Designing a nanobody against a putative phage head-tail adaptor from Weissella

Target, possibly one domain of the protein: MRYNSVIYLSKLVIEKDNIGQQVKKLGEKRKVYANEFSISRAEFAAAGEVGLRGSLAYQINSIDYFGEEYVFAGNERYHVYRDNKAGDKTTLYLEKAVADGIS

Starting nanobody (both chains are numbered sequentially): QVQLQESGGGLVQAGGSLRLSCAASGSTSSIDKMGWYRQAPGKEREFVAGIDKSGRTAYADSVKGRFTISRDNDTVYLQMNSLKPEDTAVYYCAAAVYPSSSGRRLLPYWGQGTQVTVSS

Structure prediction before any mutation:
């Protein structure tokens, strides 16, 4: 009841391949419990913050968030473009992950 | 700008113990939390443990009860007990930092890593 969703966090990892070129990969998915939110355009505009890049957000425990760039929810991959920490809760603001150069 | 330096890795027999240290330098007042990740050969990098400014901790299920994270100012420690061969990995110190710029998002910083090898 405190959390209504499961999401997976993944850090972007930059490695070198056998010939020394940098390769972008995602780290192991880490399961966290979350509450899903839908954010109105008016709510973002009223806050005077970064413009709306999507309506999906998840609130998680702050200790669970280490700045991971990607969130997997359902069958979709999302990029975290903003977060907001309020005490022991952190809200992650998500946009669909497209054309990100990750294999 | 945060720099992280790990130490304390090495070779140890199964059932043994090691203590990792990570010292943060640079703009350390902006660090929100610190922690440890690890990466075994051919595997993805995984979360191990984290600790925030208030001393609150989180652990991966695979290490609960065996590993203890602690901190002293800008230095974080990982006490690893009852080590198993599957704990063999490069252990990376991590810091999560809020920059001062608008449009803020928590940013990760990584150390260079320290090798832990647990032999059977």

Every structure and binding outcome described here is a computational prediction, not a measurement.

1. Q: In the binder's CDR3, Ala96 rests against the target's Phe66, while Pro99 has no steady partner. What do A96L and P99S do? A: Predicted affinity is essentially unchanged, so the starting design remains the incumbent. Leu96 still meets Phe66 and Ser99 stays free, while the binder's Tyr37 and Arg105 lose hydrogen bonds. Position 96 appears to have room for a larger side chain.

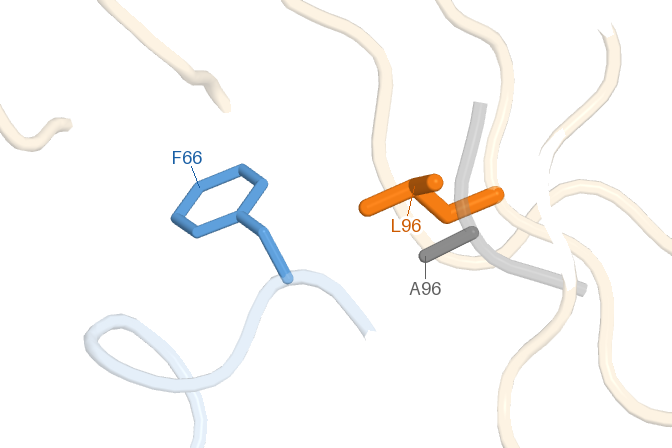
A96L beside the target's Phe66, with the old side chain gray, the new one orange and target residues blue. Here and below, any dashes link polar atoms that lie close in one sampled model; the discussion ignores those that don't recur across predictions.

2. Q: Lys33 in CDR1 hydrogen-bonds to the target's backbone at Ser62 and Tyr65, and Arg56 in CDR2 forms a salt bridge with the target's Asp88. How does a candidate with K33Y and R56L fare? A: The calculation strongly disfavors it and finds no reliable binding geometry. Both positive charges are gone, and tyrosine probably cannot reproduce lysine's bonds to backbone carbonyls.

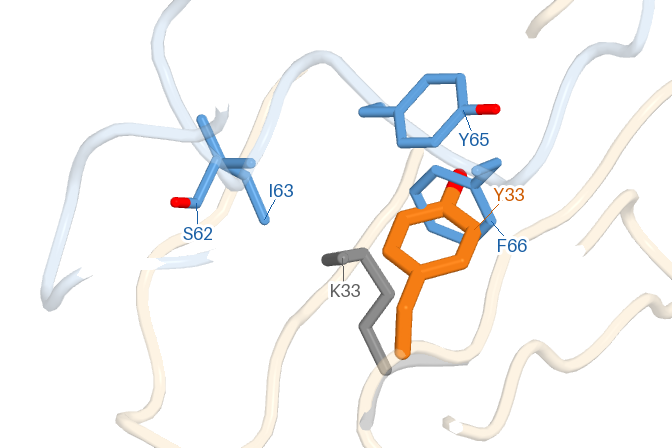
K33Y laid onto the incumbent's pose, with the target's Ser62, Ile63, Tyr65 and Phe66.

3. Q: The binder's Met34 grazes the target's Phe66, and Asp52 lies against its Ile63. Arg105 in CDR3 runs along target residues Val80 to Arg82 and hydrogen-bonds to the Gly67 backbone. What follows from M34L, D52N and R105N? A: Predicted affinity decreases sharply, and the complex becomes uncertain. Asparagine may be too short to cover arginine's stretch of surface, though the other replacements could contribute.

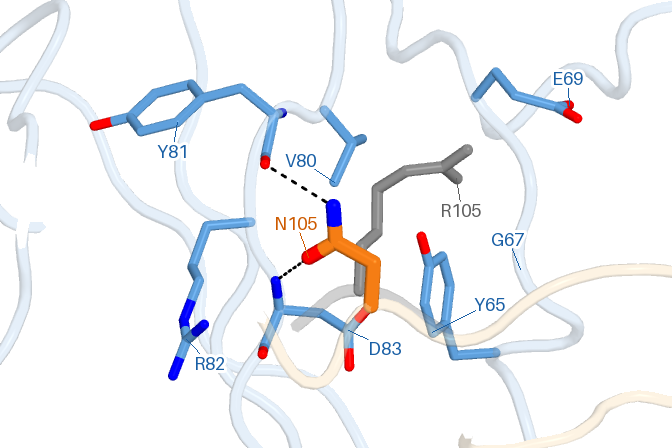
R105N near the target's Tyr65, Gly67 and Val80 to Asp83.

4. Q: The binder's Leu106 nestles against target residues Tyr65 to Gly67, and its backbone hydrogen-bonds to Asp83. What if L106F accompanies D52N, next to the target's Ile63? A: The pair is computed to be very unfavorable, with no dependable placement. A rigid ring may not fit leucine's niche, or the charge on Asp52 may matter.

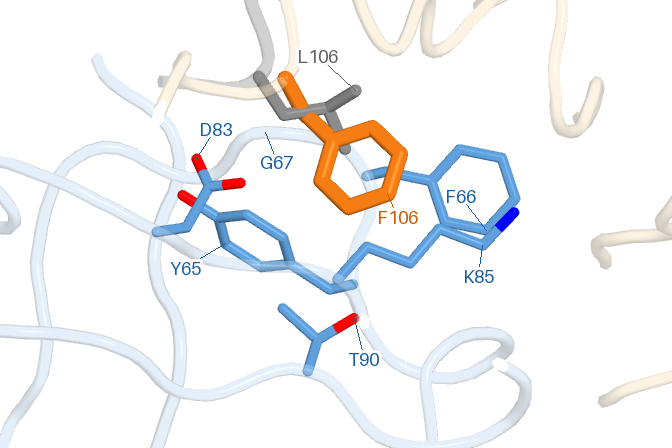
L106F beside the target's Tyr65, Phe66, Gly67 and Asp83.

5. Q: Asp52 meets the target's Ile63, and Arg105 its Val80 to Arg82. What is the effect of D52G and R105G? A: This candidate is heavily disfavored by the calculation, which cannot settle on a complex. Glycine removes both side chains and probably loosens both loops.

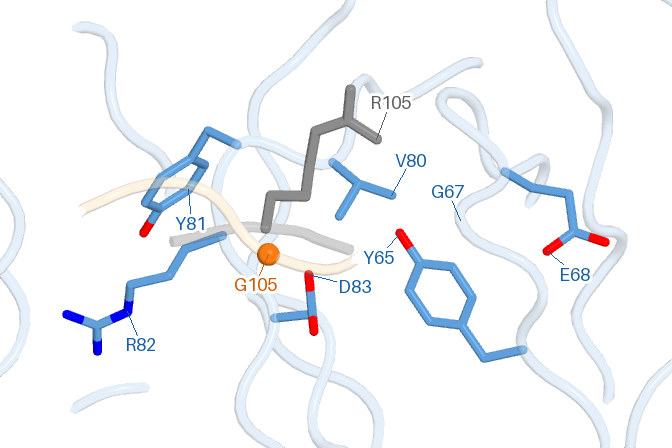
R105G with the target's Gly67 and Val80 to Asp83.

6. Q: The binder's Gly35 and Thr57 only brush the target's Phe66 and Ile63, respectively. How do G35L and T57S perform with R105A, which shortens the arginine lying along Val80 to Arg82? A: A large decrease in affinity is predicted, and no trustworthy arrangement emerges. Alanine lacks arginine's reach, and Leu35 may crowd Phe66.

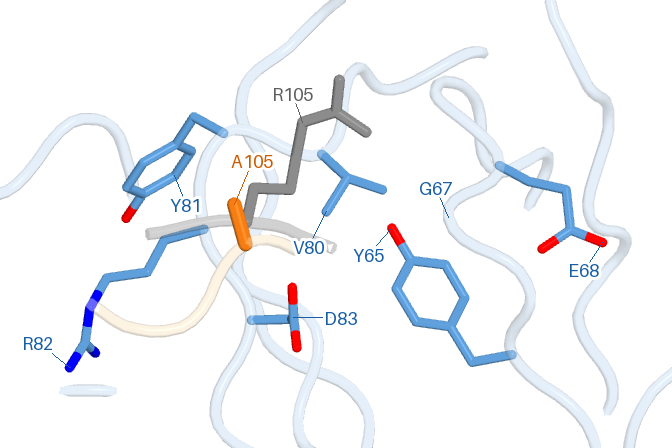
R105A laid onto the incumbent's pose, near the target's Gly67 and Val80 to Asp83.

7. Q: Lys33 bonds to the target's backbone, Arg104 skims its Arg82 and Asp83, and Leu106 covers its Tyr65 to Gly67. What comes of K33L, R104L and L106F? A: Together they are computed to be highly unfavorable, leaving the binding mode unresolved. Leucine's side chain cannot donate the hydrogen bonds of Lys33, which is one plausible cause.

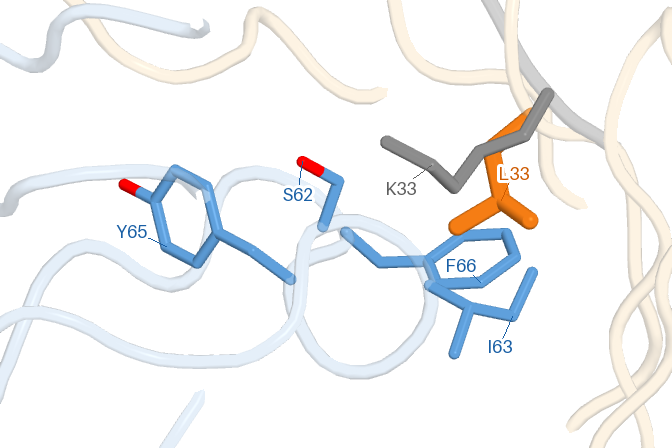
K33L laid onto the incumbent's pose, with the target's Ser62, Ile63, Tyr65 and Phe66.

8. Q: Gly35 sits just beside the target's Phe66, and Arg105 bonds to its Gly67 backbone. What about G35K with R105H? A: Predicted affinity decreases steeply, with no convincing complex. Histidine is shorter than arginine and mostly neutral, while lysine may bring charge and bulk into a tight space.

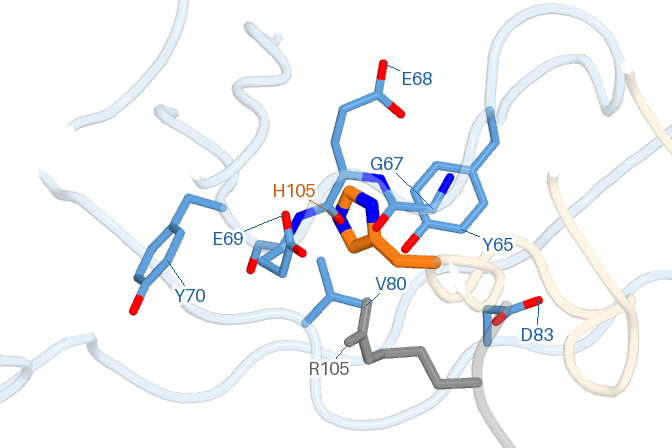
R105H near the target's Gly67, Glu69, Val80 and Asp83.

9. Q: Gly35 and Leu106 both border the target's Phe66, and Arg104 lightly meets its Arg82 and Asp83. How does the calculation treat G35Y, R104F and L106V? A: It disfavors them by a wide margin and cannot place the binder with confidence. Tyr35 could obstruct Phe66, and valine may underfill leucine's space.

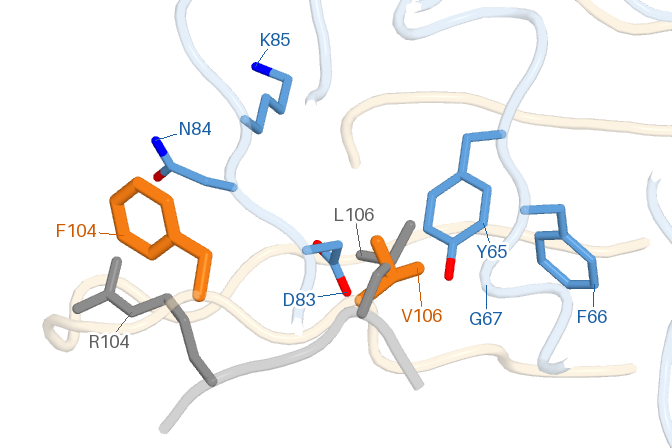
L106V and R104F near the target's Tyr65 to Gly67 and Asp83 to Lys85.

10. Q: Tyr98 in CDR3 lies across the target's Asp83 and Lys85 and hydrogen-bonds to Asp83, while Gly103 makes no lasting contact. What do Y98A and G103V bring? A: They bring a large decrease in predicted affinity and an ill-defined complex. Alanine lacks both ring and hydroxyl, and valine may restrict a loop shape that glycine allows.

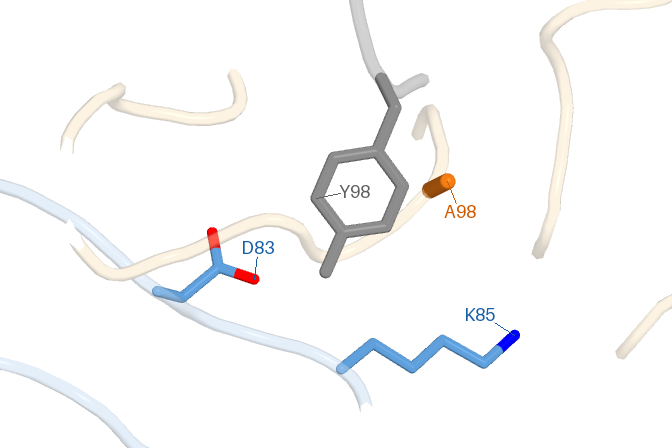
Y98A laid onto the incumbent's pose, with the target's Asp83 and Lys85.

11. Q: Met34 grazes the target's Phe66, Ala96 rests on it, and Arg56 pairs with the target's Asp88. What happens with M34F, R56A and A96G? A: Predicted affinity increases, and this candidate becomes the incumbent with all three replacements. Ala56 now meets Ile63, Phe34 still only grazes Phe66, and Gly96 loses steady contact. The binder's Tyr37 and Arg105 also lose hydrogen bonds. The contacts do not explain the gain, but the Asp88 salt bridge appears dispensable.

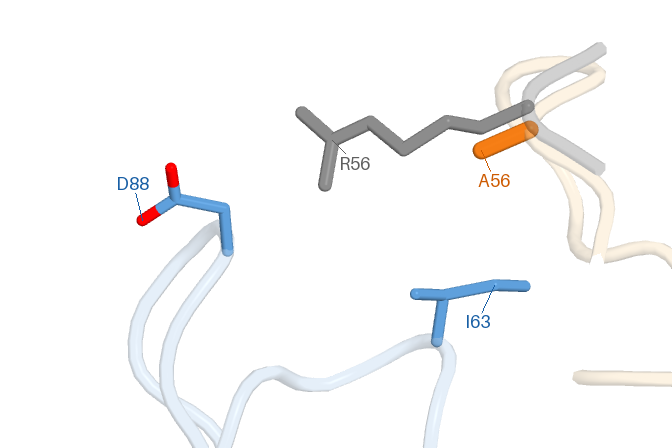
R56A with the target's Ile63 and Asp88.

12. Q: Tyr98 still bonds to the target's Asp83, and Pro108 in CDR3 brushes its Lys11 and Glu69. Where do Y98V and P108L lead? A: The calculation disfavors them relative to the incumbent. Leu108 reaches Lys11 and Phe66, and the binder's Arg105 gains a salt bridge with Glu69, but Val98 has no steady partner. As with Y98A, losing tyrosine is a likely cost.

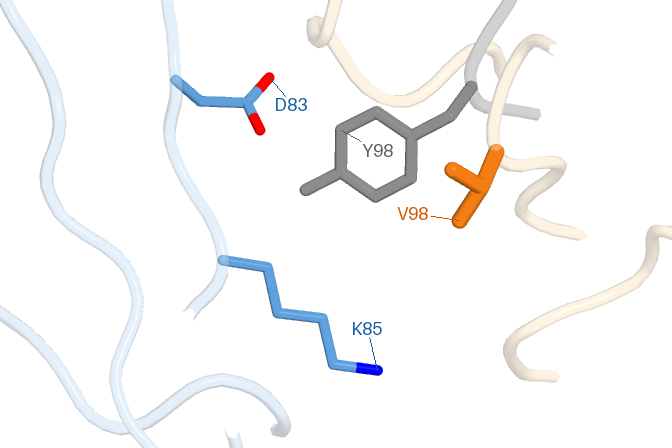
Y98V with the target's Asp83 and Lys85.

13. Q: Asp32 in CDR1 forms a salt bridge with the target's Lys85. Phe34 and Ala58 lightly touch its Phe66, and Ala58 also its Ile63. What results from D32N, F34Q and A58S? A: Predicted affinity decreases. Ser58 settles against Ile63 and Gln34 stays marginal, while Asn32 only grazes Lys85. The lost charge pair is a plausible reason, although polar glutamine might also unsettle the nanobody's core.

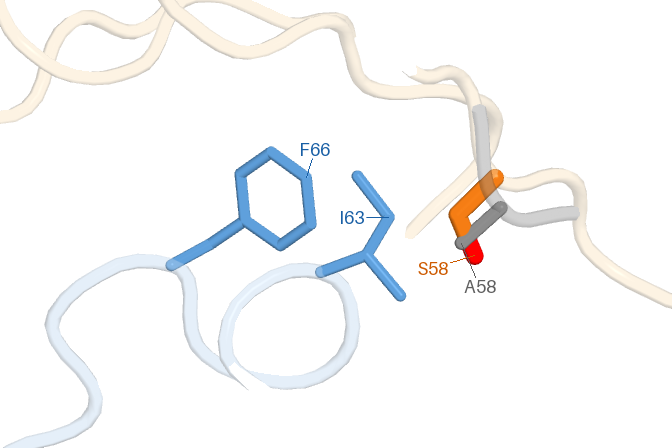
A58S with the target's Ile63 and Phe66.

14. Q: Neither Gly96 nor Leu107 in CDR3 holds a steady contact with the target. What do G96Y and L107Y change? A: The pair is computed to be favorable, and both are carried into a new incumbent. Tyr96 lies against the target's Phe66 and hydrogen-bonds to its Lys11, while Tyr107 stays unengaged. In the binder's framework, Glu44 and Phe47 gain hydrogen bonds to the target's Glu28 as Gln39 and Arg45 lose contacts. Tyr96 plausibly helps by joining a nonpolar contact to a polar one, though Tyr107 could shape the loop.

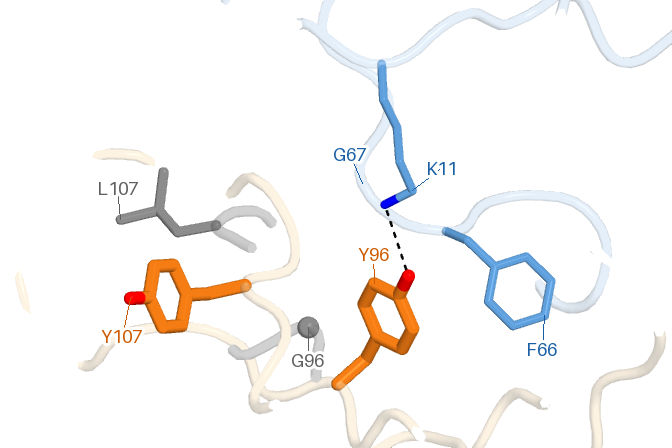
G96Y and L107Y with the target's Lys11, Phe66 and Gly67.

15. Q: The binder's Gly50 in CDR2 skims the target's Ile63 and Phe66, and Tyr96 bonds to its Lys11. How do G50S and Y96F compare with the incumbent? A: Predicted affinity decreases greatly, and no reliable complex forms. Phenylalanine lacks the hydroxyl, but earlier designs docked without one here, so crowding by Ser50 is also a suspect.

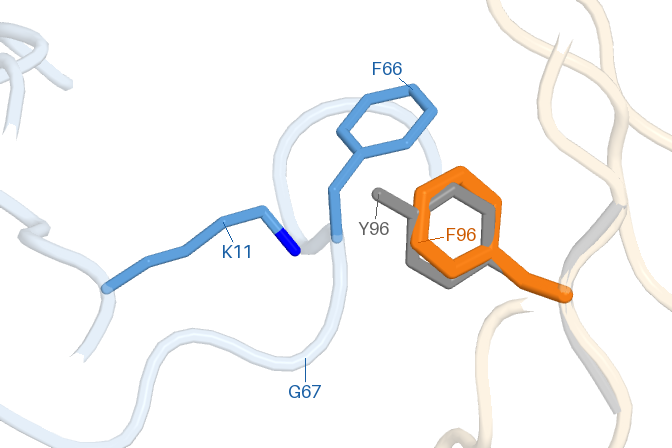
Y96F laid onto the incumbent's pose, with the target's Lys11, Phe66 and Gly67.

16. Q: Asp52 adjoins the target's Ile63, and Arg104 just reaches its Asp83. What is the verdict on D52I and R104Y? A: They are strongly disfavored by the calculation, and the binder's position is left in doubt. These modest contacts do not explain so large a loss; either charge may help organize its loop.

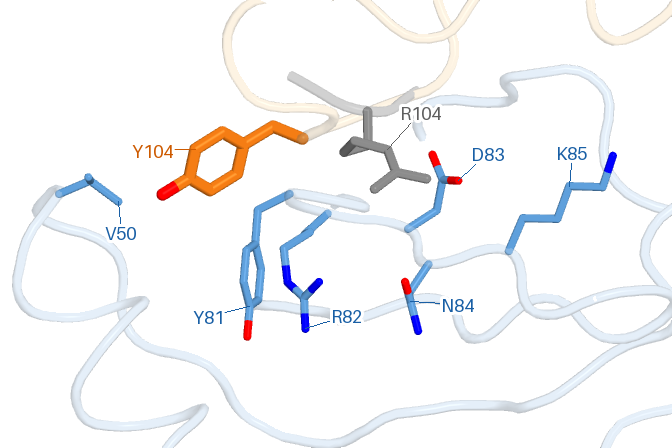
R104Y near the target's Val50 and Tyr81 to Lys85.

17. Q: Gly50 borders the target's Ile63 and Phe66, Tyr96 links its Phe66 and Lys11, and Arg104 brushes its Asp83. What do G50N, Y96F and R104I yield? A: This candidate is computed to be far less favorable, with no credible docking. Bulk at position 50, the missing hydroxyl and the lost charge could each contribute.

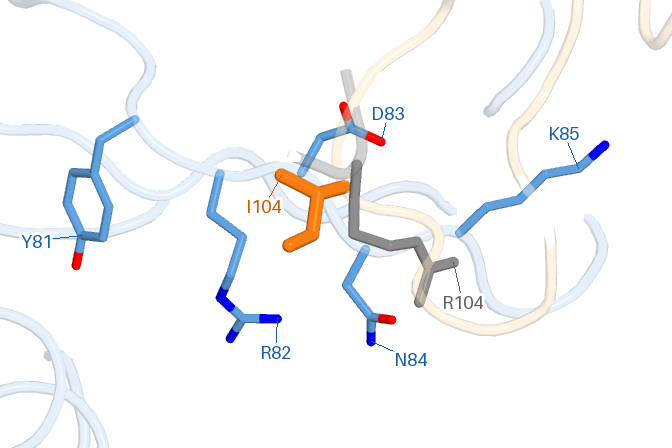
R104I laid onto the incumbent's pose, near the target's Tyr81 to Lys85.

The best design overall is candidate 14, which differs from the start by M34F, R56A, A96Y and L107Y. Its predicted affinity is far higher than the start's, and its modelled interface is moderately confident.

Final nanobody: QVQLQESGGGLVQAGGSLRLSCAASGSTSSIDKFGWYRQAPGKEREFVAGIDKSGATAYADSVKGRFTISRDNDTVYLQMNSLKPEDTAVYYCAAYVYPSSSGRRLYPYWGQGTQVTVSS

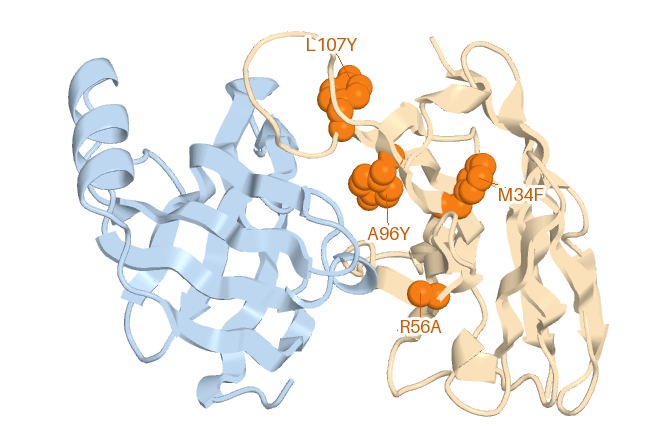
The final complex, with the target pale blue, the binder pale orange and side chains that differ from the start as orange spheres.

What this target wants is inferred from combined replacements, since none was tested alone. The predictions favor surrounding the target's Phe66 with the binder's Phe47, Lys33 and Tyr96. Lys33 supplies a long donor for the target's backbone at Ser62 and Tyr65, and Tyr96 adds a hydroxyl for its Lys11. They also favor an acid at binder position 32 for the target's Lys85, tyrosine at 98 for its Asp83, a long arginine at 105 reaching its Val80, and leucine at 106 against its Tyr65. Beside the target's Ile63, they favor keeping Asp52 and accept a small alanine at 56.

The predictions argue against enlarging the binder's Gly35 or Gly50, shortening Tyr98 or Arg105, and replacing Lys33, Asp52, Arg104 or Leu106. Every candidate that made such a change was computed to be unfavorable, although the share of each replacement remains uncertain.